Interviewer: What is the target, and where is the site?

Designer: It is a bifunctional (p)ppGpp synthetase/guanosine-3',5'-bis(diphosphate) 3'-pyrophosphohydrolase, or possibly one domain of it. The site is a mostly helical surface near the chain's C-terminal end. Every structure and binding change here comes from computer prediction rather than laboratory measurement.

Interviewer: The target sequence is: MYEALFKRIKSTDFPLKCRGMYYFSKGRHAHQERKGSGFPYFVHPRGVAYIVMEHGGSVDQINAALAHDLLEDTETSYLEIMAVGNSEHCADLCTELRNNEILKEEMGKEAYITEKLLKMSEEALLIKLADMVYNSYDQPGEKALNRMYKNVCTLLLKRKLNDKCKELANLVILA

The starting binder, a nanobody numbered sequentially along its chain, is: DVQLVESGGGLVQPGGSLRLSCAASESIRSHKNMAWYRQGPGEQRELVAVIFDMTFLMYADSVKGRFTISRDNAKNMVYLLMSNLRPEDTAVYYCNRNDLGPWGQGTQVTVSS

Modelled complex:
Amino acid sequence: MYEALFKRIKSTDFPLKCRGMYYFSKGRHAHQERKGSGFPYFVHPRGVAYIVMEHGGSVDQINAALAHDLLEDTETSYLEIMAVGNSEHCADLCTELRNNEILKEEMGKEAYITEKLLKMSEEALLIKLADMVYNSYDQPGEKALNRMYKNVCTLLLKRKLNDKCKELANLVILA
Amino acid sequence: DVQLVESGGGLVQPGGSLRLSCAASESIRSHKNMAWYRQGPGEQRELVAVIFDMTFLMYADSVKGRFTISRDNAKNMVYLLMSNLRPEDTAVYYCNRNDLGPWGQGTQVTVSS
């Protein structure tokens, strides 16, 4: 059900101000594929952005969702994201979502992810939760699903969430 | 629809113990997670404890080490064993899969000297 919906998403489902980032991100991911399914990788940031939009995300948040893997997975710079999104805030959100691989190695993966989720801005957290929702409904392995459950429950137990973030957290729990 | 009925609350002195029960109207085996929530006077409902499957347990910091969540899928029951109770544990306790509802009537726990 969710997989069929995600395949039908197109640029015109997004606000006009997001079309530039849509095609920019699609182009930068053009030679990547989703692990497991083999679909074009772009289906992932597109689906995440759609979830962000449907749960009340701003233009900057939708654009950051479209771009959220560009800094880590492609040869895309902060300045390119800022220019395409016409927004420093959009680029700052992408930076916030980026993992610090040195610190992650030093702290250990679980501790790093937990601390980041608890300290993340509410705006970035909405995008991160949408990422978890997408992955929860995109045929996750049992190990991956359990990690997302644990992360969402940590948020619910240790952090006060706004209503939009609670909606997404509960979608992960119900997966 | 699964209906959930909470019971086992009561009045208890500080340091006391209570065992809350949550009875489901039909099988909960397919529900991977079950949880207990509580709502104190004038407060928003908050998550207290979660059990995933039978292997992952998580607790709010305020109850960790004092409360134990468990489930019995054969009896369609979820439990919350509360020990070393404090006045701040006074609340109506609810079980559910999520914090969106629907909610049962809950069971009142009052900790008072």

The first step is N98V, in CDR3. What does the binder's Asn98 touch?

Designer: That is unknown, because the starting design has no reliable placement on the target. Computed binding goes down with the swap. The variant is equally hard to place, so contacts offer no explanation.

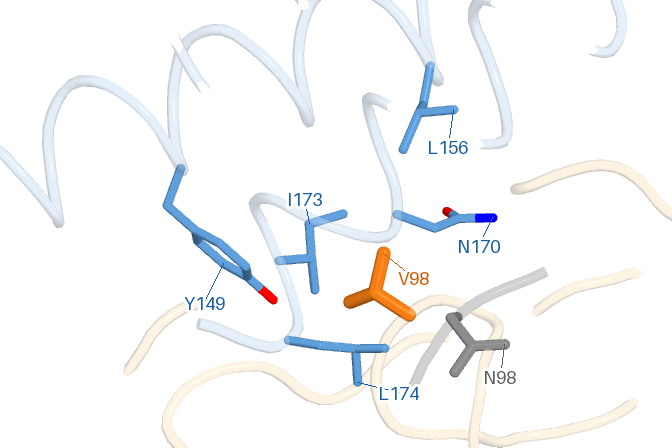
N98V near target Asn170, Ile173 and Leu174, with the old side chain in gray, the new in orange and target residues in blue. Dashes in these pictures mark polar contacts in a single prediction; some don't hold up in repeat predictions, and the text doesn't count them.

Interviewer: What about M58L in CDR2 with R97D in CDR3?

Designer: Neither original residue has known partners. Predicted binding is weaker, and the placement remains uncertain. One swap reverses a charge, but their effects cannot be separated.

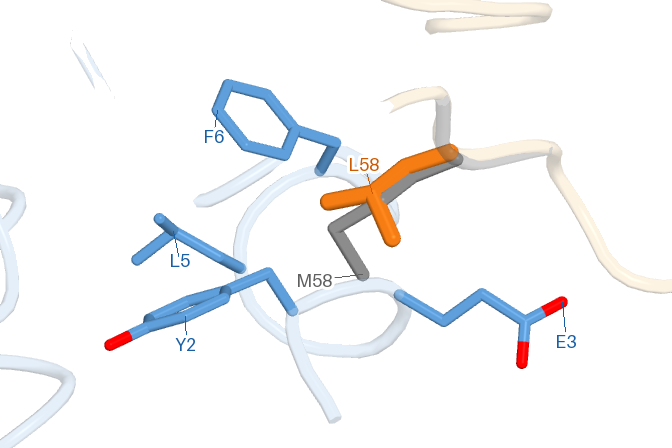
M58L near target Tyr2, Glu3, Leu5 and Phe6, with the old binder laid onto the new pose.

Interviewer: And V50A with Y59K, both in CDR2?

Designer: The binder's Val50 and Tyr59 have no dependable contacts yet. The predicted effect is negative. Both swaps give up hydrophobic surface, though no clear interface emerges to show whether that matters.

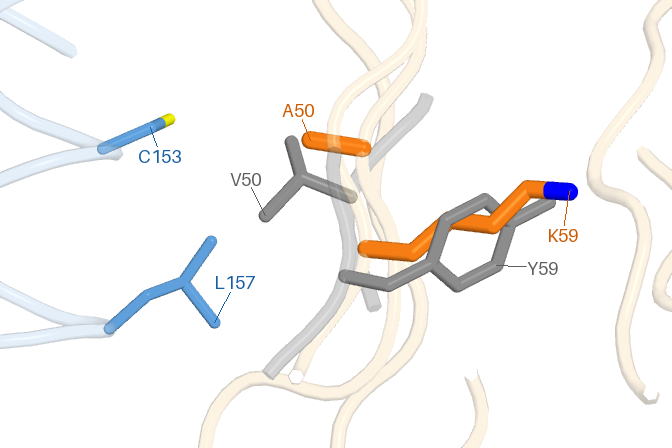
V50A and Y59K, with target Cys153 and Leu157.

Interviewer: Suppose Y59W comes with L100Q in CDR3.

Designer: That enlarges an aromatic ring and makes a leucine polar, again at positions without known partners. The pair is predicted to impair binding, and the nanobody still finds no settled position.

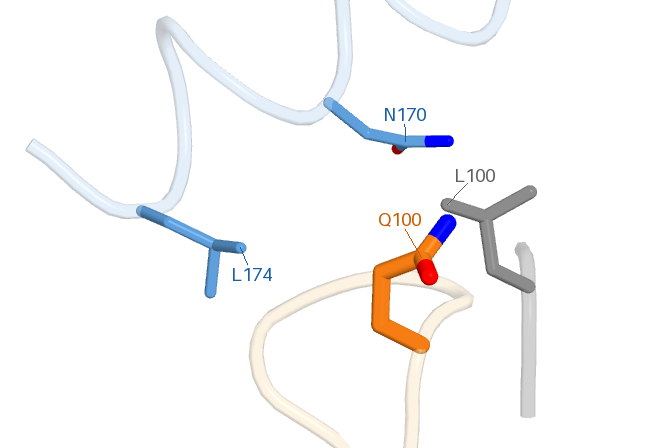
L100Q, with target Asn170 and Leu174.

Interviewer: How do M58Q and R97L fare?

Designer: From the same unplaced start, the binder's Met58 turns polar and Arg97 loses its charge. Computed binding falls, with no trustworthy contacts to say why.

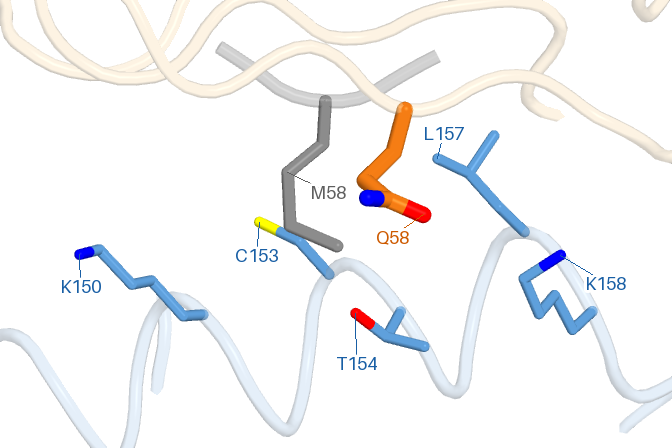
M58Q, with target Lys150, Cys153, Thr154 and Leu157.

Interviewer: What does F52L do in CDR2?

Designer: It replaces a ring of unknown role with a smaller hydrophobic side chain. Predicted binding is about the same. The pose stays unresolved, and the start remains the working design.

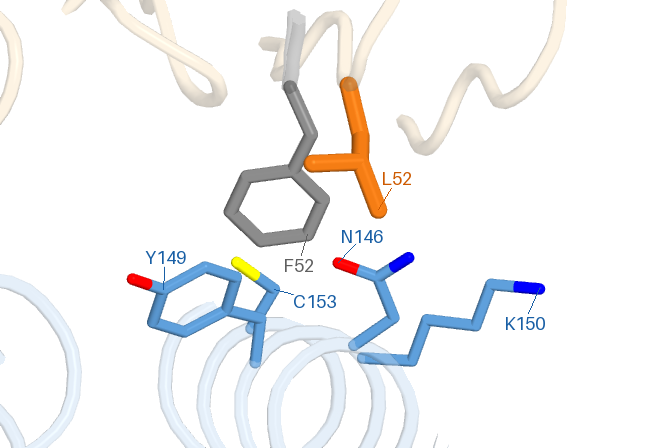
F52L, with target Asn146, Tyr149, Lys150 and Cys153.

Interviewer: And V50A alone?

Designer: It trims the binder's Val50, whose partners are still undefined, to a methyl side chain. Predicted binding weakens. This swap is therefore unfavorable by itself, though there is no firm pose to explain it.

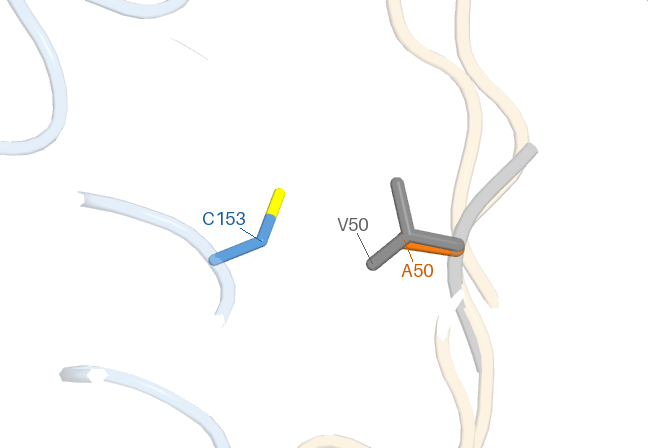
V50A, with target Cys153.

Interviewer: What if the binder takes N98Y?

Designer: A large ring replaces the small amide, which has no assigned contacts. The predicted effect is negative, as with valine, and the placement is again too uncertain to interpret.

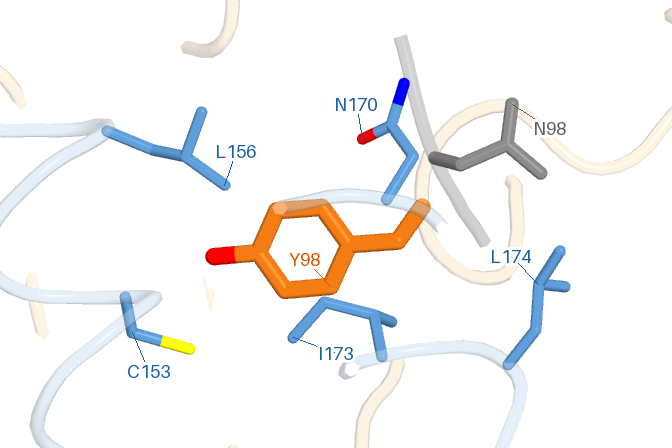
N98Y, with target Leu156, Asn170, Ile173 and Leu174.

Interviewer: How about N98R with D99N?

Designer: These neighbors, both without known partners, make CDR3 more positive. Computed binding goes down, and no convincing complex appears. Neither swap can be singled out.

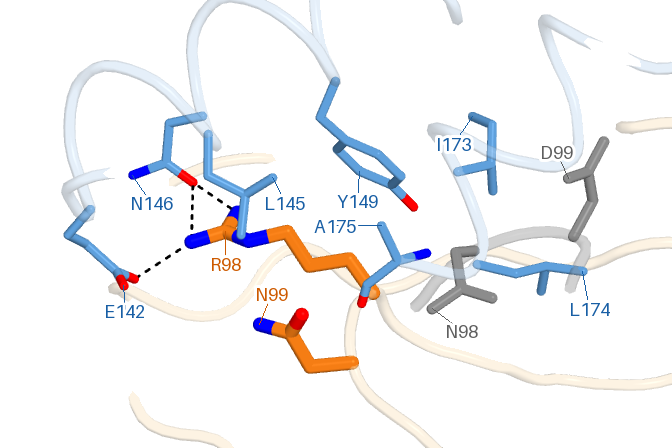
D99N and N98R near target Glu142, Tyr149 and Ile173, with the old binder laid onto the new pose.

Interviewer: And D99L?

Designer: The binder's Asp99, with no established contacts, becomes hydrophobic. Predicted binding is far stronger, and this becomes the working design. The nanobody now has a defined pose, with its Leu99 against the target's Leu156, Lys166 and Asn170 and its backbone hydrogen-bonded to Asn170. Leucine probably suits the nonpolar surface of target Leu156 and the lysine's carbon chain, where burying a carboxylate would be costly.

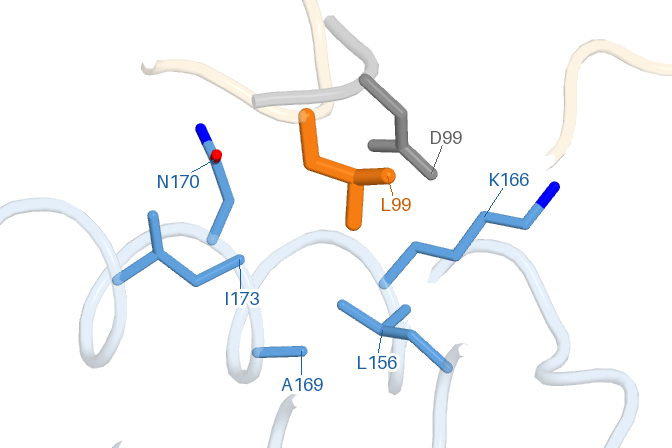
D99L, with target Leu156, Lys166, Ala169 and Asn170.

Interviewer: From there, what do R97K and L99F do?

Designer: The binder's Arg97 rests against target Leu174, and Leu99 has the contacts just described. Together the swaps are predicted to impair binding. Lys97 only grazes the target's Ile173 and Leu174. Phe99 keeps the backbone hydrogen bond and its contact with target Leu156 and Lys166, but no longer packs against Asn170. Looser fit at either position could be responsible.

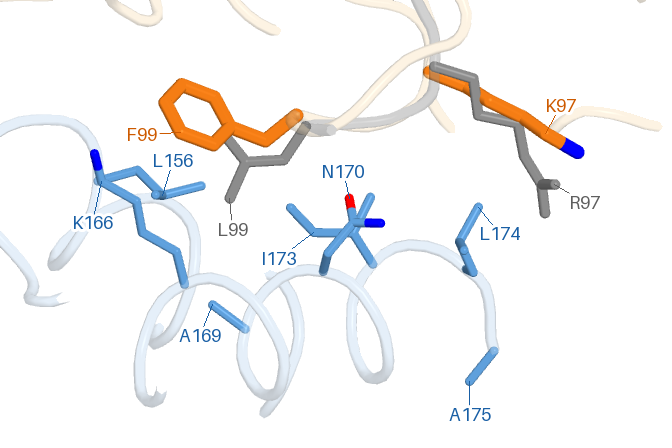
L99F and R97K, with target Leu156, Lys166, Asn170 and Leu174.

Interviewer: What happens with M58W?

Designer: In the working design, the binder's Met58 lies among the target's Lys150, Cys153, Thr154 and Leu157. Computed binding drops sharply, and the defined pose is lost. A flexible methionine can follow the helix surface, whereas a rigid, bulky indole probably cannot fit there.

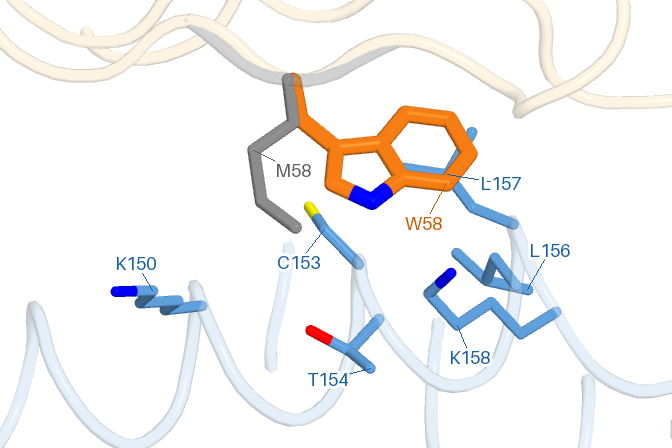
M58W near target Lys150, Cys153, Thr154 and Leu157, with the variant laid onto the earlier design's pose.

Interviewer: What about N33I in CDR1 together with F52L?

Designer: The binder's Asn33 touches and hydrogen-bonds to target Tyr149, while Phe52 meets Asn146 and Tyr149. Computed binding goes up, and both swaps join Leu99 in the working design.

Ile33 gives up the hydrogen bond but spans the target's Tyr149 and Ile173, and Leu52 keeps only Tyr149. Elsewhere, the binder's Lys32 gains contact with Tyr149, while its Asn98 leaves target Leu174. A better hydrophobic fit around the tyrosine is plausible. F52L alone made little difference earlier, but that was without a defined pose, so the credit stays with the pair.

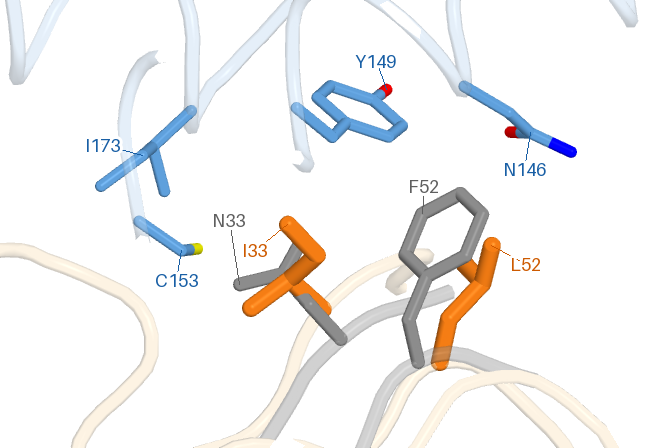
N33I and F52L, with target Asn146, Tyr149 and Ile173.

Interviewer: Suppose I33H is combined with N98V.

Designer: The binder's Ile33 contacts target Tyr149 and Ile173, and its Asn98 hydrogen-bonds to target Asn170. Predicted binding is weaker. His33 keeps the same partners, but Val98 trades the hydrogen bond for contact with target Leu174, which the binder's Arg97 loses. The missing bond may matter, though histidine could also contribute.

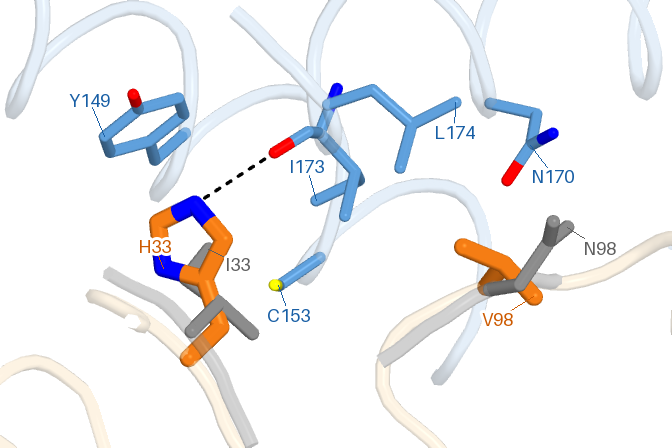
I33H and N98V, with target Tyr149, Asn170, Ile173 and Leu174.

Interviewer: And N98V with M54N, in CDR2?

Designer: The binder's Met54 has no consistent partner, and Asn98 makes that bond to target Asn170. The predicted effect is negative. Asn54 also makes no lasting contact, while Val98 again touches target Leu174 instead. That suggests the amide at 98 is useful, although the swap is not isolated here.

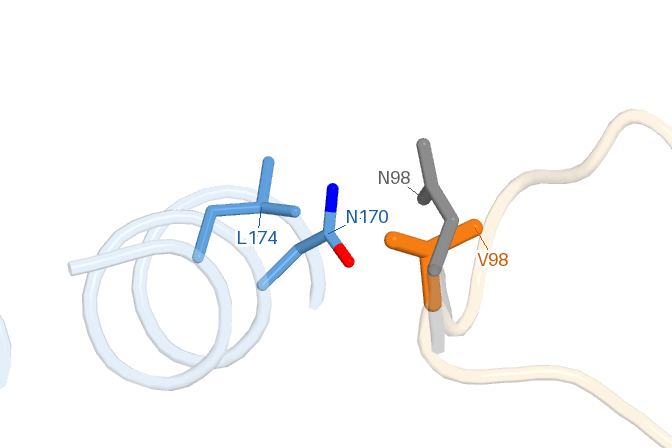
N98V, with target Asn170 and Leu174.

Interviewer: How do F56H in CDR2 and R97W compare with the working design?

Designer: The binder's Phe56 leans on target Lys150, and Arg97 on target Leu174. Computed binding goes down. His56 stays with Lys150, but Trp97 merely brushes the target's Ile173 and Leu174. The binder's Lys32 gains a salt bridge to target Glu142, and its Leu52 reaches Lys150, evidently without compensating. Poorer packing at 97 or the more polar ring at 56 could be the cause.

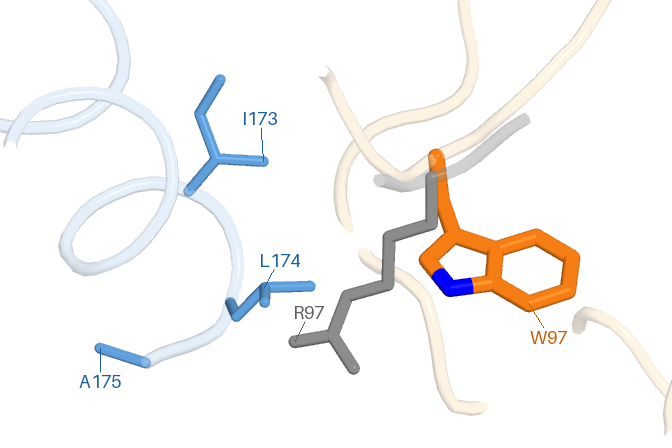
R97W, with target Ile173, Leu174 and Ala175.

Interviewer: What does I33H do by itself?

Designer: It replaces the isoleucine lying against the target's Tyr149 and Ile173, and is predicted to impair binding. His33 touches both, so the polar ring may simply match that nonpolar patch less well. The binder also shifts: its Lys32 forms a salt bridge with target Glu142, its Asn98 reaches Leu174, and its Leu100 loses Glu167.

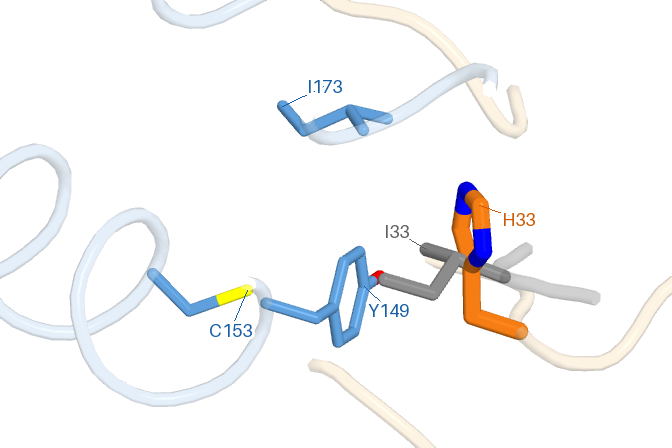
I33H, with target Tyr149, Cys153 and Ile173.

Interviewer: And I33H alongside M54N?

Designer: The binder's Ile33 starts with those same partners, and Met54 with no regular one. Predicted binding is weaker. His33 now touches only target Ile173, and Asn54 finds no stable partner. Histidine is the likelier cause, since it is unfavorable alone.

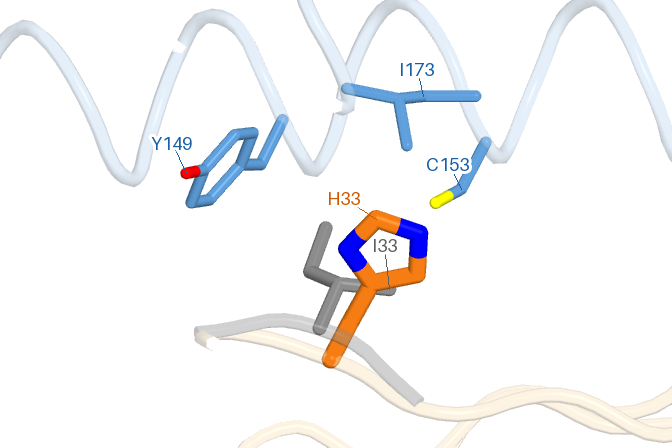
I33H, with target Tyr149, Cys153 and Ile173.

Interviewer: Which design comes out best overall?

Designer: The one carrying N33I, F52L and D99L. Its predicted binding is far stronger than the start's, though the modelled interface is only moderately confident.

Its sequence is: DVQLVESGGGLVQPGGSLRLSCAASESIRSHKIMAWYRQGPGEQRELVAVILDMTFLMYADSVKGRFTISRDNAKNMVYLLMSNLRPEDTAVYYCNRNLLGPWGQGTQVTVSS

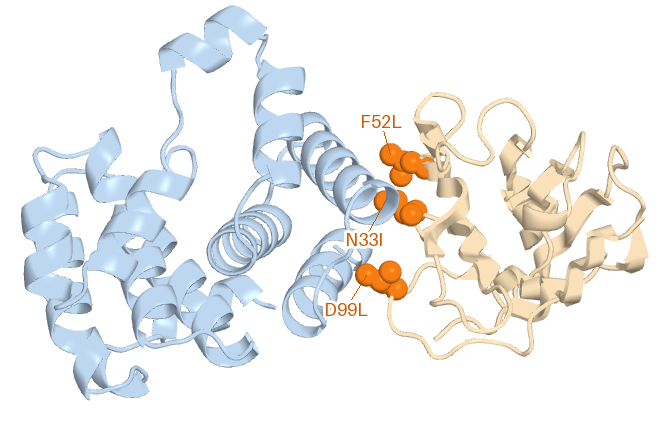
The whole final complex, with the target in pale blue, the binder in pale orange and side chains that differ from the start as orange spheres.

Interviewer: So what does this target want from a binder?

Designer: The predictions favor moderately sized hydrophobic side chains against its helices. The clearest case is the binder's Leu99, which in the final model meets the target's Leu156, Ala169 and Asn170. Around target Tyr149, they favor binder Ile33, which also reaches Ile173, accompanied by Leu52 and Lys32. Flexible binder Met58 covers the target's Lys150, Cys153, Thr154 and Leu157. In support, binder Val50 meets target Cys153, Phe56 meets Lys150, and framework Leu47 meets Leu156 and Leu157.

Polar contacts complete the modelled interface. The binder's Asn98 and the backbone of its Leu99 hydrogen-bond to target Asn170, and framework Asp61 forms a salt bridge with target Lys158. Binder Arg97 lies against target Leu174, and Leu100 against Glu167 and Asn170.

On the binder, the predictions argue against aspartate at 99, tryptophan at 58 and histidine at 33. They also lean toward keeping Val50, Arg97 and Asn98, though that evidence comes from paired swaps or uncertain poses.